# Mutating a nanobody against an InsJ-like helix-turn-helix domain

A helical tryptophan sits amid the hydrophobic side chains that form this binding site. It belongs to the target, an insertion element IS150 protein InsJ-like helix-turn-helix domain-containing protein from Bacillota. The binder is a nanobody (VHH). All structures and outcomes here are computed, and none comes from an experiment.

Target sequence: MIDMIQKQNILLSYYREGKSQREIEAMTGIARKTISKYIREYEQWRQEVEMSEKHSDIGELIQAIVEAPTYRWT

Starting nanobody: QVQLVESGGGSVQAGGSLRLSCAASGVPDLLLIEGWFRQAPGKQREFVAAIFVFGGTTYYADSVKGRFTITRDNAKNTMYLQMDSLKPEDTAVYYCNALTMDSNNRPTSYWGQGTQVTVSS

A model of the two together, with the target as the first chain:
């Protein structure tokens, strides 16, 4: 079972620091297969949120989501 | 226990600047979106700005575009709102919000206690 803080840091290294999955594996010891899984899970979530914003102000979407946190992404 | 602590509020003259901070601690889940909302007396809380933590994409309410800039220091788990060219209409309590997701895809939203921003003409 992996630490959610560790998962957060892996995704930040990839998206914000521009590190490759190989670099993250070398730095953390986490298998590249696991790193790739986390990236795919996040990208699926991101696509779903962005697709639902096709017709309206994304600020309104964000406000609705944060005010009703029981909302299920899919 | 999750804590979102706002700071940087205060009083300024119209045309002035303030920088708000929101430090997040104790977040047990994946942090996906952070944002700023504000509430003026007698009004509903309204969206100001948001940042997607991993992708870095930012969004702003039309009323603040070009004047406010949201950024995030990922190492400190701290979000900032740079507020320039402030107007009396920006007077409100400003709240930070953190949207998280657990390993079962269940979202949770956390709010700070608010910081007052007052802009006098």
């Amino acid at each position: 079972m992996i630490d959610m803080i560790q998962k957060q840091n892996i995704l930040l290294s990839y998206y914000r620091e521009g590190k490759s999955q190989r670099e993250i594996e070398a730095m953390t010891g986490i298998a590249r297969k696991t790193i790739s899984k986390y990236i795919r899970e996040y990208e699926q979530w991101r696509q779903e949120v962005e697709m639902s914003e096709k017709h309206s102000d994304i600020g309104e979407l964000i406000q609705a989501i944060v005010e009703a946190p029981t909302y299920r992404w899919t | 226990q999750v804590q979102l602590v706002e700071s940087g509020g205060g009083s300024v003259q119209a045309g002035g600047s303030l920088r708000l901070s929101c430090a997040a601690s104790g977040v047990p889940d994946l942090l996906l979106i952070e944002g700023w909302f504000r509430q003026a007396p007698g009004k509903q809380r309204e969206f100001v700005a948001a940042i997607f933590v991993f992708g870095g994409t930012t969004y702003y309410a039309d009323s603040v575009k070009g004047r406010f800039t949201i950024t995030r220091d990922n190492a400190k788990n701290t979000m900032y709102l740079q507020m320039d060219s402030l107007k009396p209409e920006d007077t409100a309590v400003y709240y930070c919000n953190a949207l998280t997701m657990d390993s079962n895809n269940r979202p949770t939203s956390y709010w700070g206690q608010g910081t007052q921003v007052t802009v006098s003409s």

Numbering runs sequentially along each chain, with no antibody scheme. The tryptophan is target W45, and the starting nanobody meets it with L32, I33, F52 and M101. Every mutation is made in the nanobody, and each design is compared with the reference, the best design so far.

## 1. G55N

G55N, in CDR2, is predicted to boost binding, and this design becomes the reference. Glycine offers target Y42 only a backbone hydrogen bond. Asparagine also hydrogen-bonds to Y42 and rests against target R46, while binder F52 gains contact with target E50. A small polar side chain seems to suit this polar edge of the site.

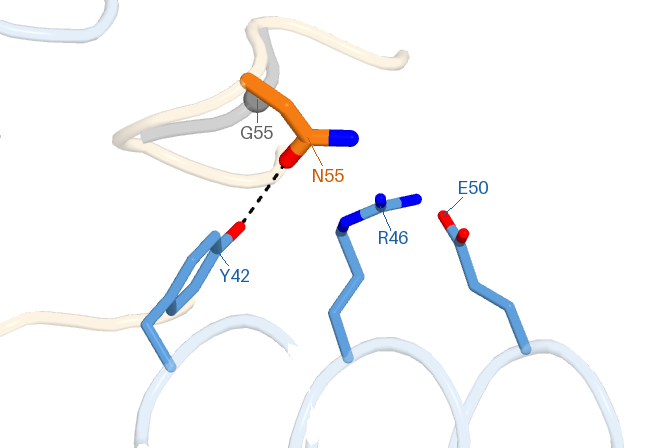
G55N near target Y42, R46 and E50, with the old side chain in gray, the new one in orange and target residues in blue. These views use one predicted model apiece and draw its polar contacts as dashes; some don't hold up in repeat predictions, and the text doesn't count them.

## 2. L32I

L32I, in CDR1, is predicted to diminish binding sharply. Leucine lies against target Y42 and W45, whereas the isoleucine design cannot be placed reliably on the target. The two side chains are equal in size, so branching nearer the backbone may spoil the fit against these rings.

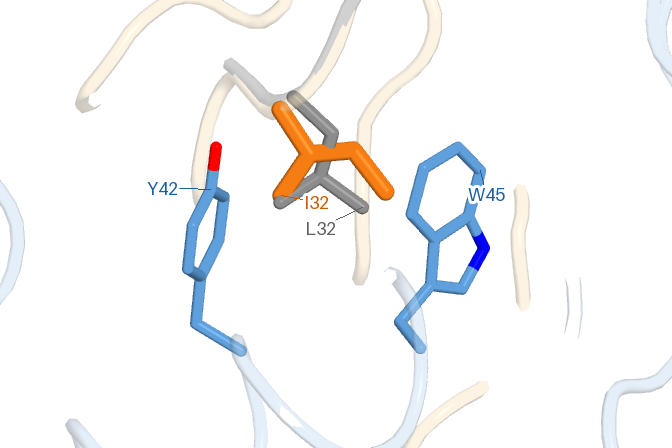
L32I beside target Y42 and W45.

## 3. L31F

A large predicted loss of binding follows from L31F, also in CDR1. Leucine hydrogen-bonds to target Q8 through its backbone, and the mutant yields no trustworthy complex. Phenylalanine could make the same bond in principle, so the contacts leave the loss unexplained.

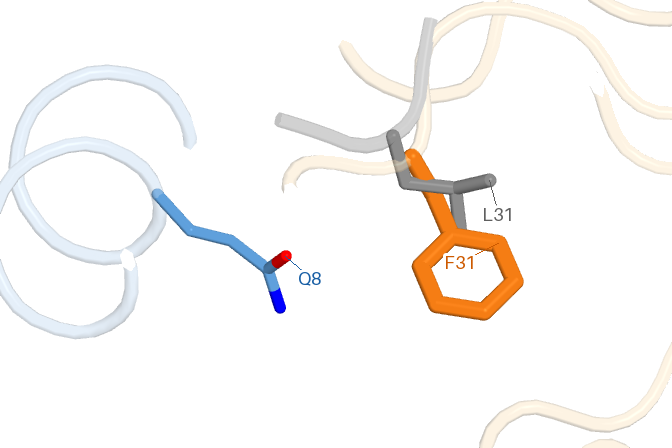
L31F near target Q8.

## 4. F52R

In CDR2, F52R is predicted to diminish binding greatly. The phenylalanine ring covers target W45, V49 and E50, and with arginine the binding geometry becomes uncertain. Although E50 is a possible charge partner, a flexible, charged side chain is probably a poor cover for the tryptophan and valine.

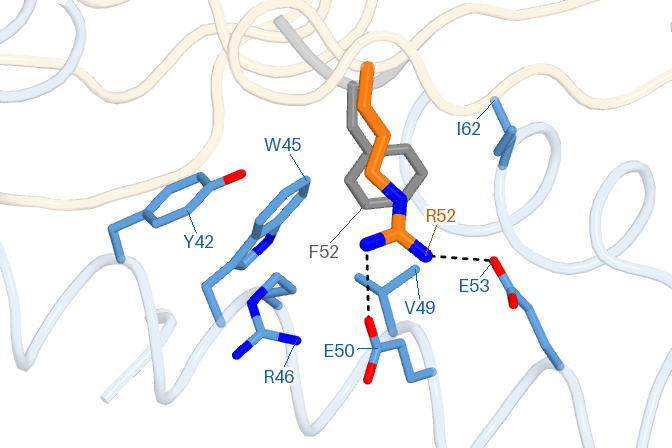
F52R among target W45, R46, V49 and E50.

## 5. S103A

S103A, in CDR3, leaves predicted binding essentially unchanged, and the reference stays. Serine and alanine both just graze target M4, suggesting that the hydroxyl contributes little.

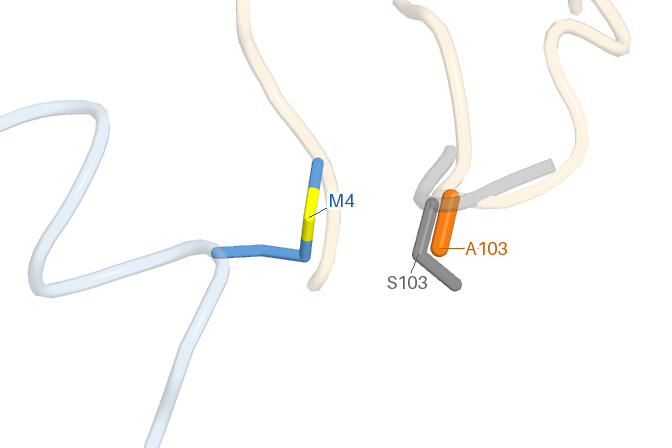
S103A near target M4.

## 6. F52P

Proline in CDR2, F52P, is predicted to diminish binding. The position gives up its contacts with target W45, V49 and E50 and shows a backbone hydrogen bond to target R16 instead. That distant partner suggests a shifted loop or binding mode, which apparently does not make up for the missing aromatic ring.

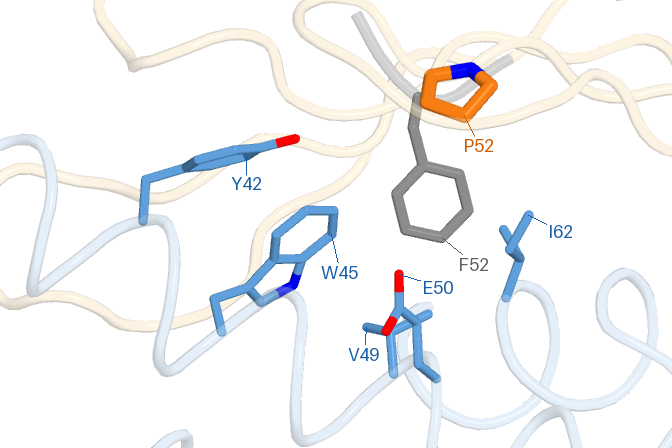
F52P with target Y42, W45, V49 and E50.

## 7. L30I

With L30I in CDR1, predicted binding falls steeply. Leucine nestles against K7, Q8 and L11 on the target's first helix, but the mutant has no dependable placement. As at binder position 32, leucine's shape seems to matter beyond its hydrophobicity.

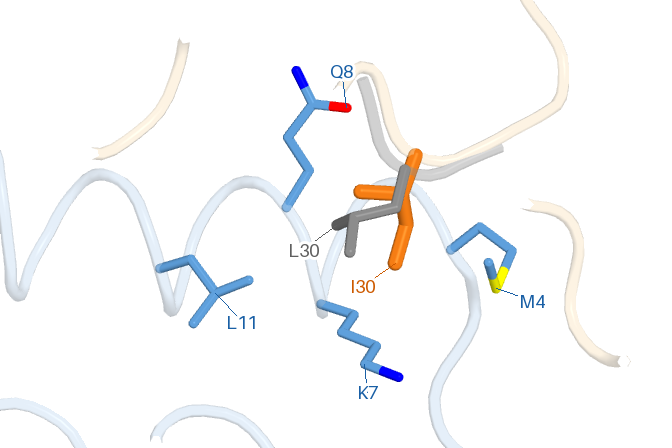
L30I beside target M4, K7, Q8 and L11.

## 8. F52M

F52M is predicted to diminish binding by a wide margin. Methionine still reaches target W45 and V49 and trades E50 for R46, but binder N55 loses its hydrogen bond to target Y42. Taken with arginine and proline, this suggests that the position needs a flat, rigid ring and that hydrophobic contact alone falls short.

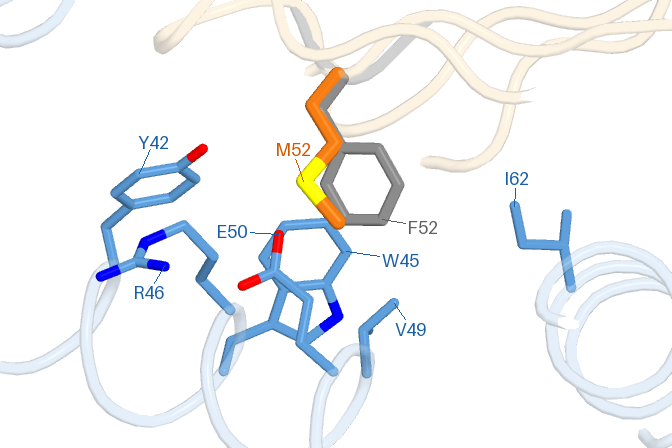
F52M among target W45, R46, V49 and E50.

## 9. P107Y

P107Y, in CDR3, is predicted to boost binding greatly, and it joins G55N in the new reference. Proline touches only target P69 and Y71. Tyrosine hydrogen-bonds to target W45, lies along I65 and the loop from P69 to R72, and pairs backbone to backbone with T70. Binder I33, N55 and M101 also gain contact with target I62, Y42 and R72, respectively.

The long, polar-tipped ring appears to bridge the target's helix and its C-terminal loop. Replacing proline also frees a backbone NH, which may help the pairing.

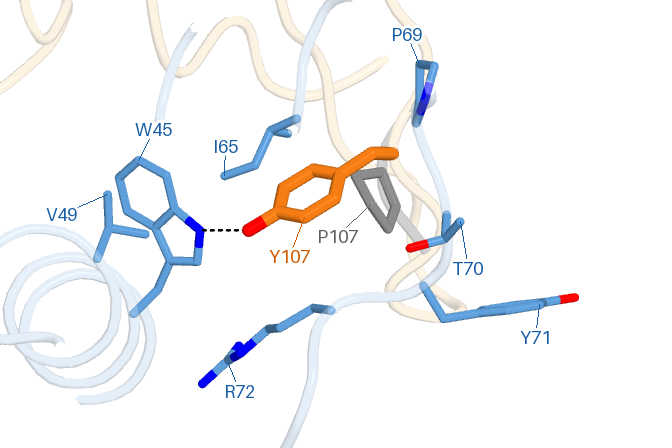
P107Y with target W45, I65, P69, T70, Y71 and R72.

## 10. N55R

Predicted binding holds level with N55R, so the reference keeps asparagine. Arginine drops the hydrogen bond to target Y42 but stays against Y42 and R46, reaches Y15, bonds to R16 through its backbone and forms a salt bridge with E43. It also brings positive charge close to target R46, and binder R45 loses its salt bridge with target E67. The gains and costs plausibly cancel.

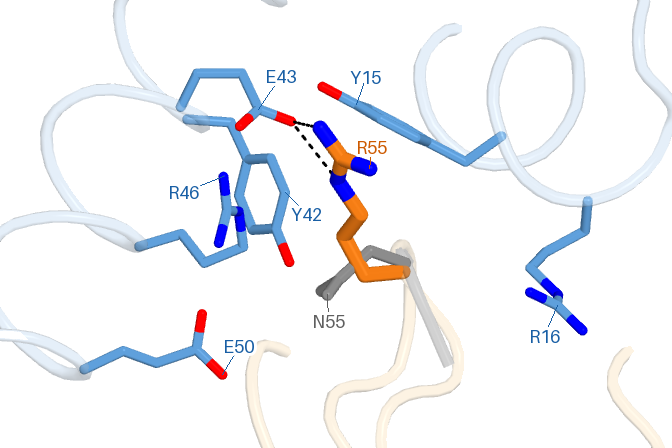
N55R among target Y15, R16, Y42, E43 and R46.

## 11. Y107H

Y107H is predicted to diminish binding. Histidine preserves the hydrogen bond to target W45 and the contact with I65, but it exchanges the stretch from P69 to R72, including the T70 backbone pairing, for W73. The smaller ring seems able to supply the polar contact without holding the target's loop as tyrosine does.

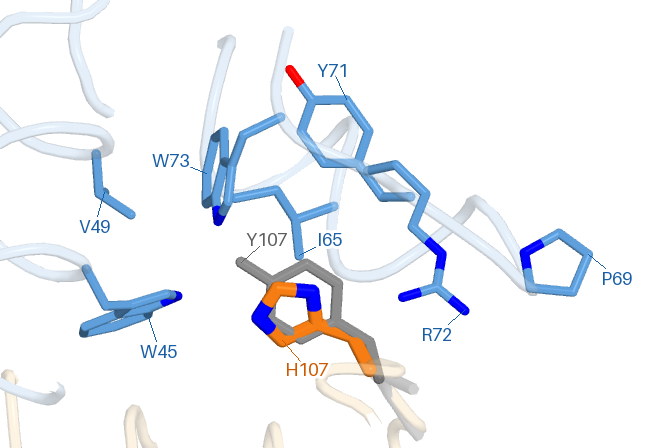
Y107H with target W45, I65, P69, Y71, R72 and W73.

## 12. I33L

The CDR1 mutation I33L is predicted to diminish binding severely. Isoleucine spans target W45 and I62, while leucine keeps only I62. Binder M101 and N105 also lose their contacts with target R72, and new packing elsewhere does not compensate. Isoleucine's branch near the backbone probably fills a space beside W45 that leucine misses.

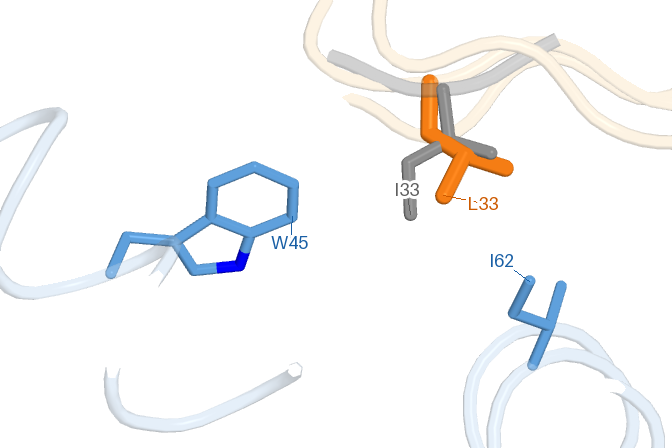
I33L beside target W45 and I62.

## 13. N55G

Restoring glycine with N55G is predicted to diminish binding. Asparagine's hydrogen bond to target Y42 and its packing against Y42 and R46 give way to faint contact with R16 and Y42. Both asparagine and arginine fare better, so a side chain that reaches Y42 and R46 appears useful, even with binder Y107 in place.

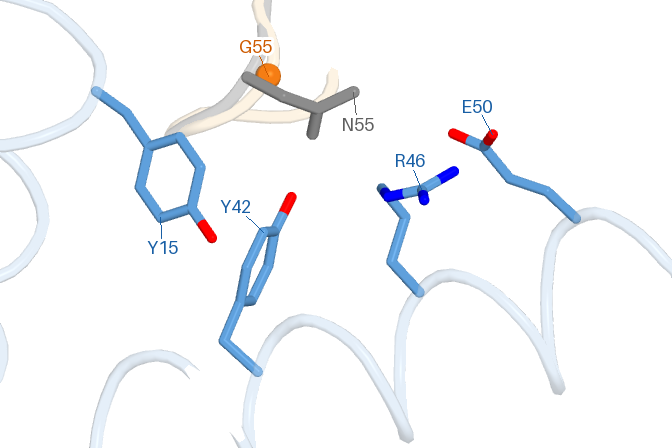
N55G near target Y15, Y42, R46 and E50.

## 14. T57H

T57H, in CDR2, makes no appreciable difference to predicted binding and is not carried forward. Threonine only brushes target E50, whereas histidine leans on it and forms a hydrogen bond. Binder N55, however, switches its hydrogen bond from target Y42 to E50, so the mutation may simply redistribute polar contacts.

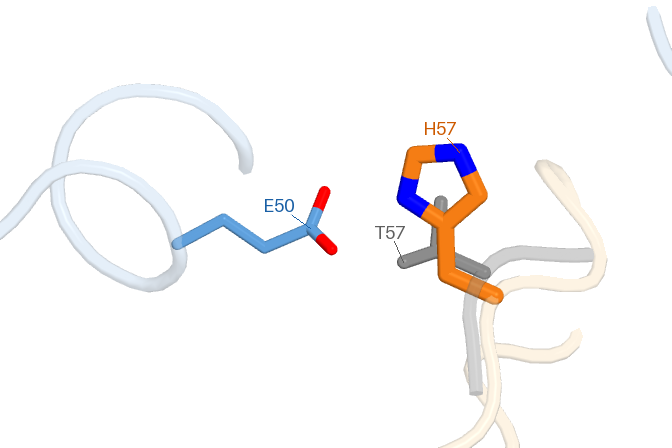
T57H beside target E50.

## 15. L99Y

In CDR3, L99Y is predicted to diminish binding heavily. Both side chains contact target I65 and V66, but the surroundings rearrange: target I62 leaves binder I33 and meets binder F47, A50 and F52. Binder F47 also loses its backbone hydrogen bond to target Q63. The bulkier ring may push the target helix out of position.

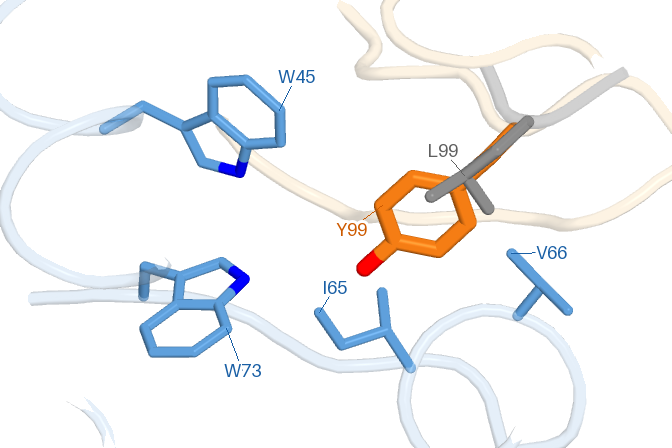
L99Y with target W45, I65, V66 and W73.

## 16. L99I

Predicted binding also drops with L99I. Isoleucine retains target I65 and V66, yet the framework loses the salt bridge from binder R45 to target E67 and the bond from binder F47 to target Q63. Since tyrosine keeps the same partners too, leucine's advantage probably lies in how precisely it seats the helix.

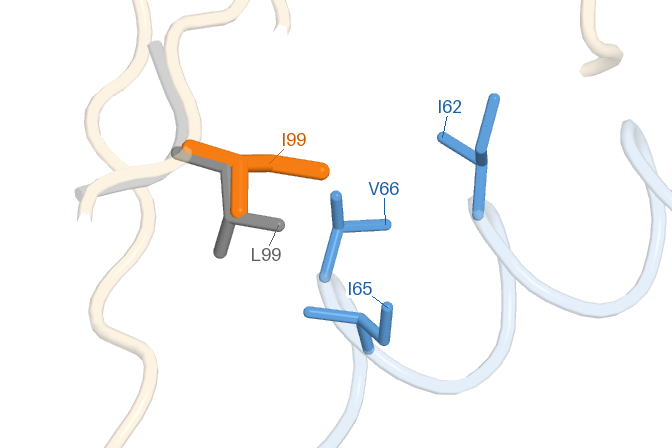
L99I beside target I62, I65 and V66.

## 17. S109T

Adding a methyl group in CDR3 with S109T is predicted to diminish binding. Threonine keeps serine's hydrogen bond to the backbone of target V66 and still lies against that residue, but contact with target P69 disappears. The space where the helix gives way to the loop may favor the smaller side chain.

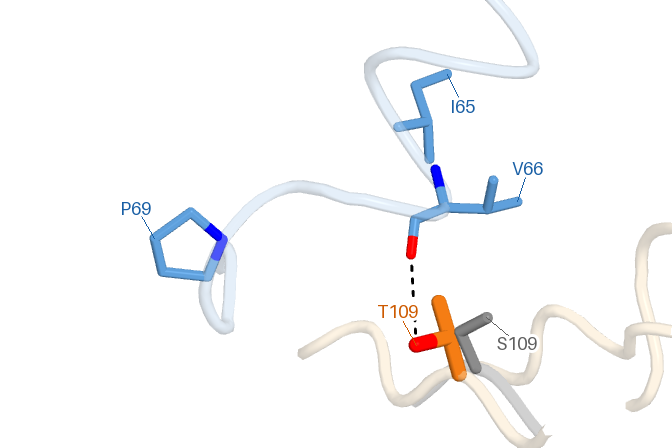
S109T near target I65, V66 and P69.

## 18. D29F

D29F, in CDR1, is predicted to diminish binding. Aspartate and phenylalanine both merely skim target M4 and Q8, so the ring finds no real hydrophobic partner. Farther away, binder N55 loses target Y42 and binder R45 loses target E67. The local contacts do not explain these changes.

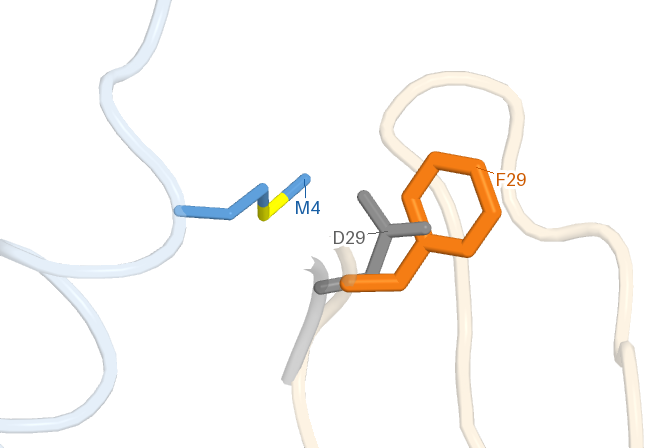
D29F near target M4.

## 19. Y107F

Removing a hydroxyl with Y107F is predicted to diminish binding dramatically. Phenylalanine touches target W45 and W73, but lacks the hydrogen bond to W45, the T70 backbone pairing and tyrosine's other packing contacts. Histidine keeps the W45 bond and suffers less, which suggests that this bond anchors the ring and that tyrosine's size adds the hold on the loop.

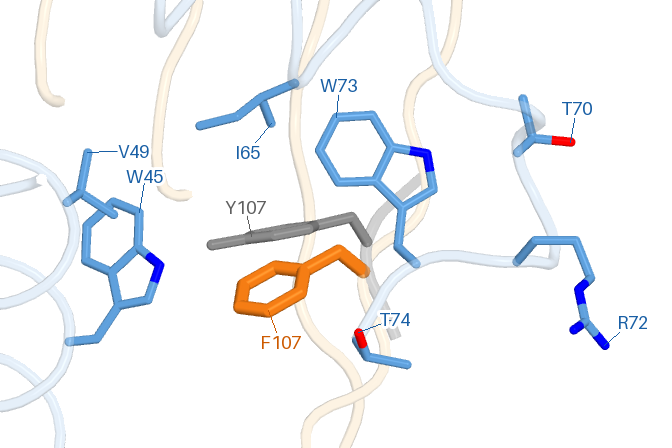
Y107F with target W45, I65, T70, R72 and W73.

## The best design

The best design is design 9, which carries G55N and P107Y. Its modelled interface is confident, and it is predicted to bind far better than the starting nanobody.

Final nanobody: QVQLVESGGGSVQAGGSLRLSCAASGVPDLLLIEGWFRQAPGKQREFVAAIFVFNGTTYYADSVKGRFTITRDNAKNTMYLQMDSLKPEDTAVYYCNALTMDSNNRYTSYWGQGTQVTVSS

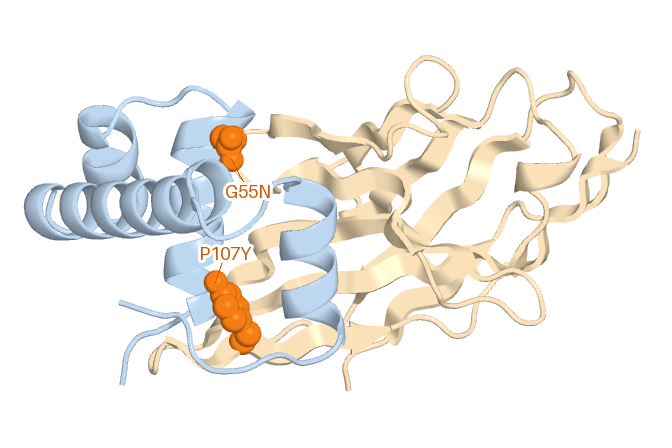
The final complex, with the target in pale blue, the nanobody in pale orange and the side chains that differ from the start as orange spheres.

## What this target wants from a binder

The predictions favor a closely fitted hydrophobic surround for target W45, with leucine at binder position 32, isoleucine at 33 and phenylalanine at 52. They also favor tyrosine at binder position 107, where it hydrogen-bonds to W45 and lines the target loop from P69 to R72.

Along the target's first helix, the preferred binder residues are L30 and L31. Around target I65 and V66, they are L99 and a small hydrogen-bonding S109. Binder position 55 does best with a polar side chain that reaches target Y42 and R46, either asparagine or arginine. Binder F54 and framework residues F37, R45, F47 and W111 also contribute modelled contacts, though their preferences are untested. Binder positions 57 and 103 tolerate the substitutions tried.

The predictions argue against swapping leucine and isoleucine at binder positions 30, 32, 33 and 99, adding aromatic bulk at 29, 31 or 99, and enlarging S109. They likewise disfavor removing the ring from F52 or the hydroxyl from Y107. On this target, even a conservative mutation can carry a large predicted cost when it alters a close fit or removes an anchoring hydrogen bond.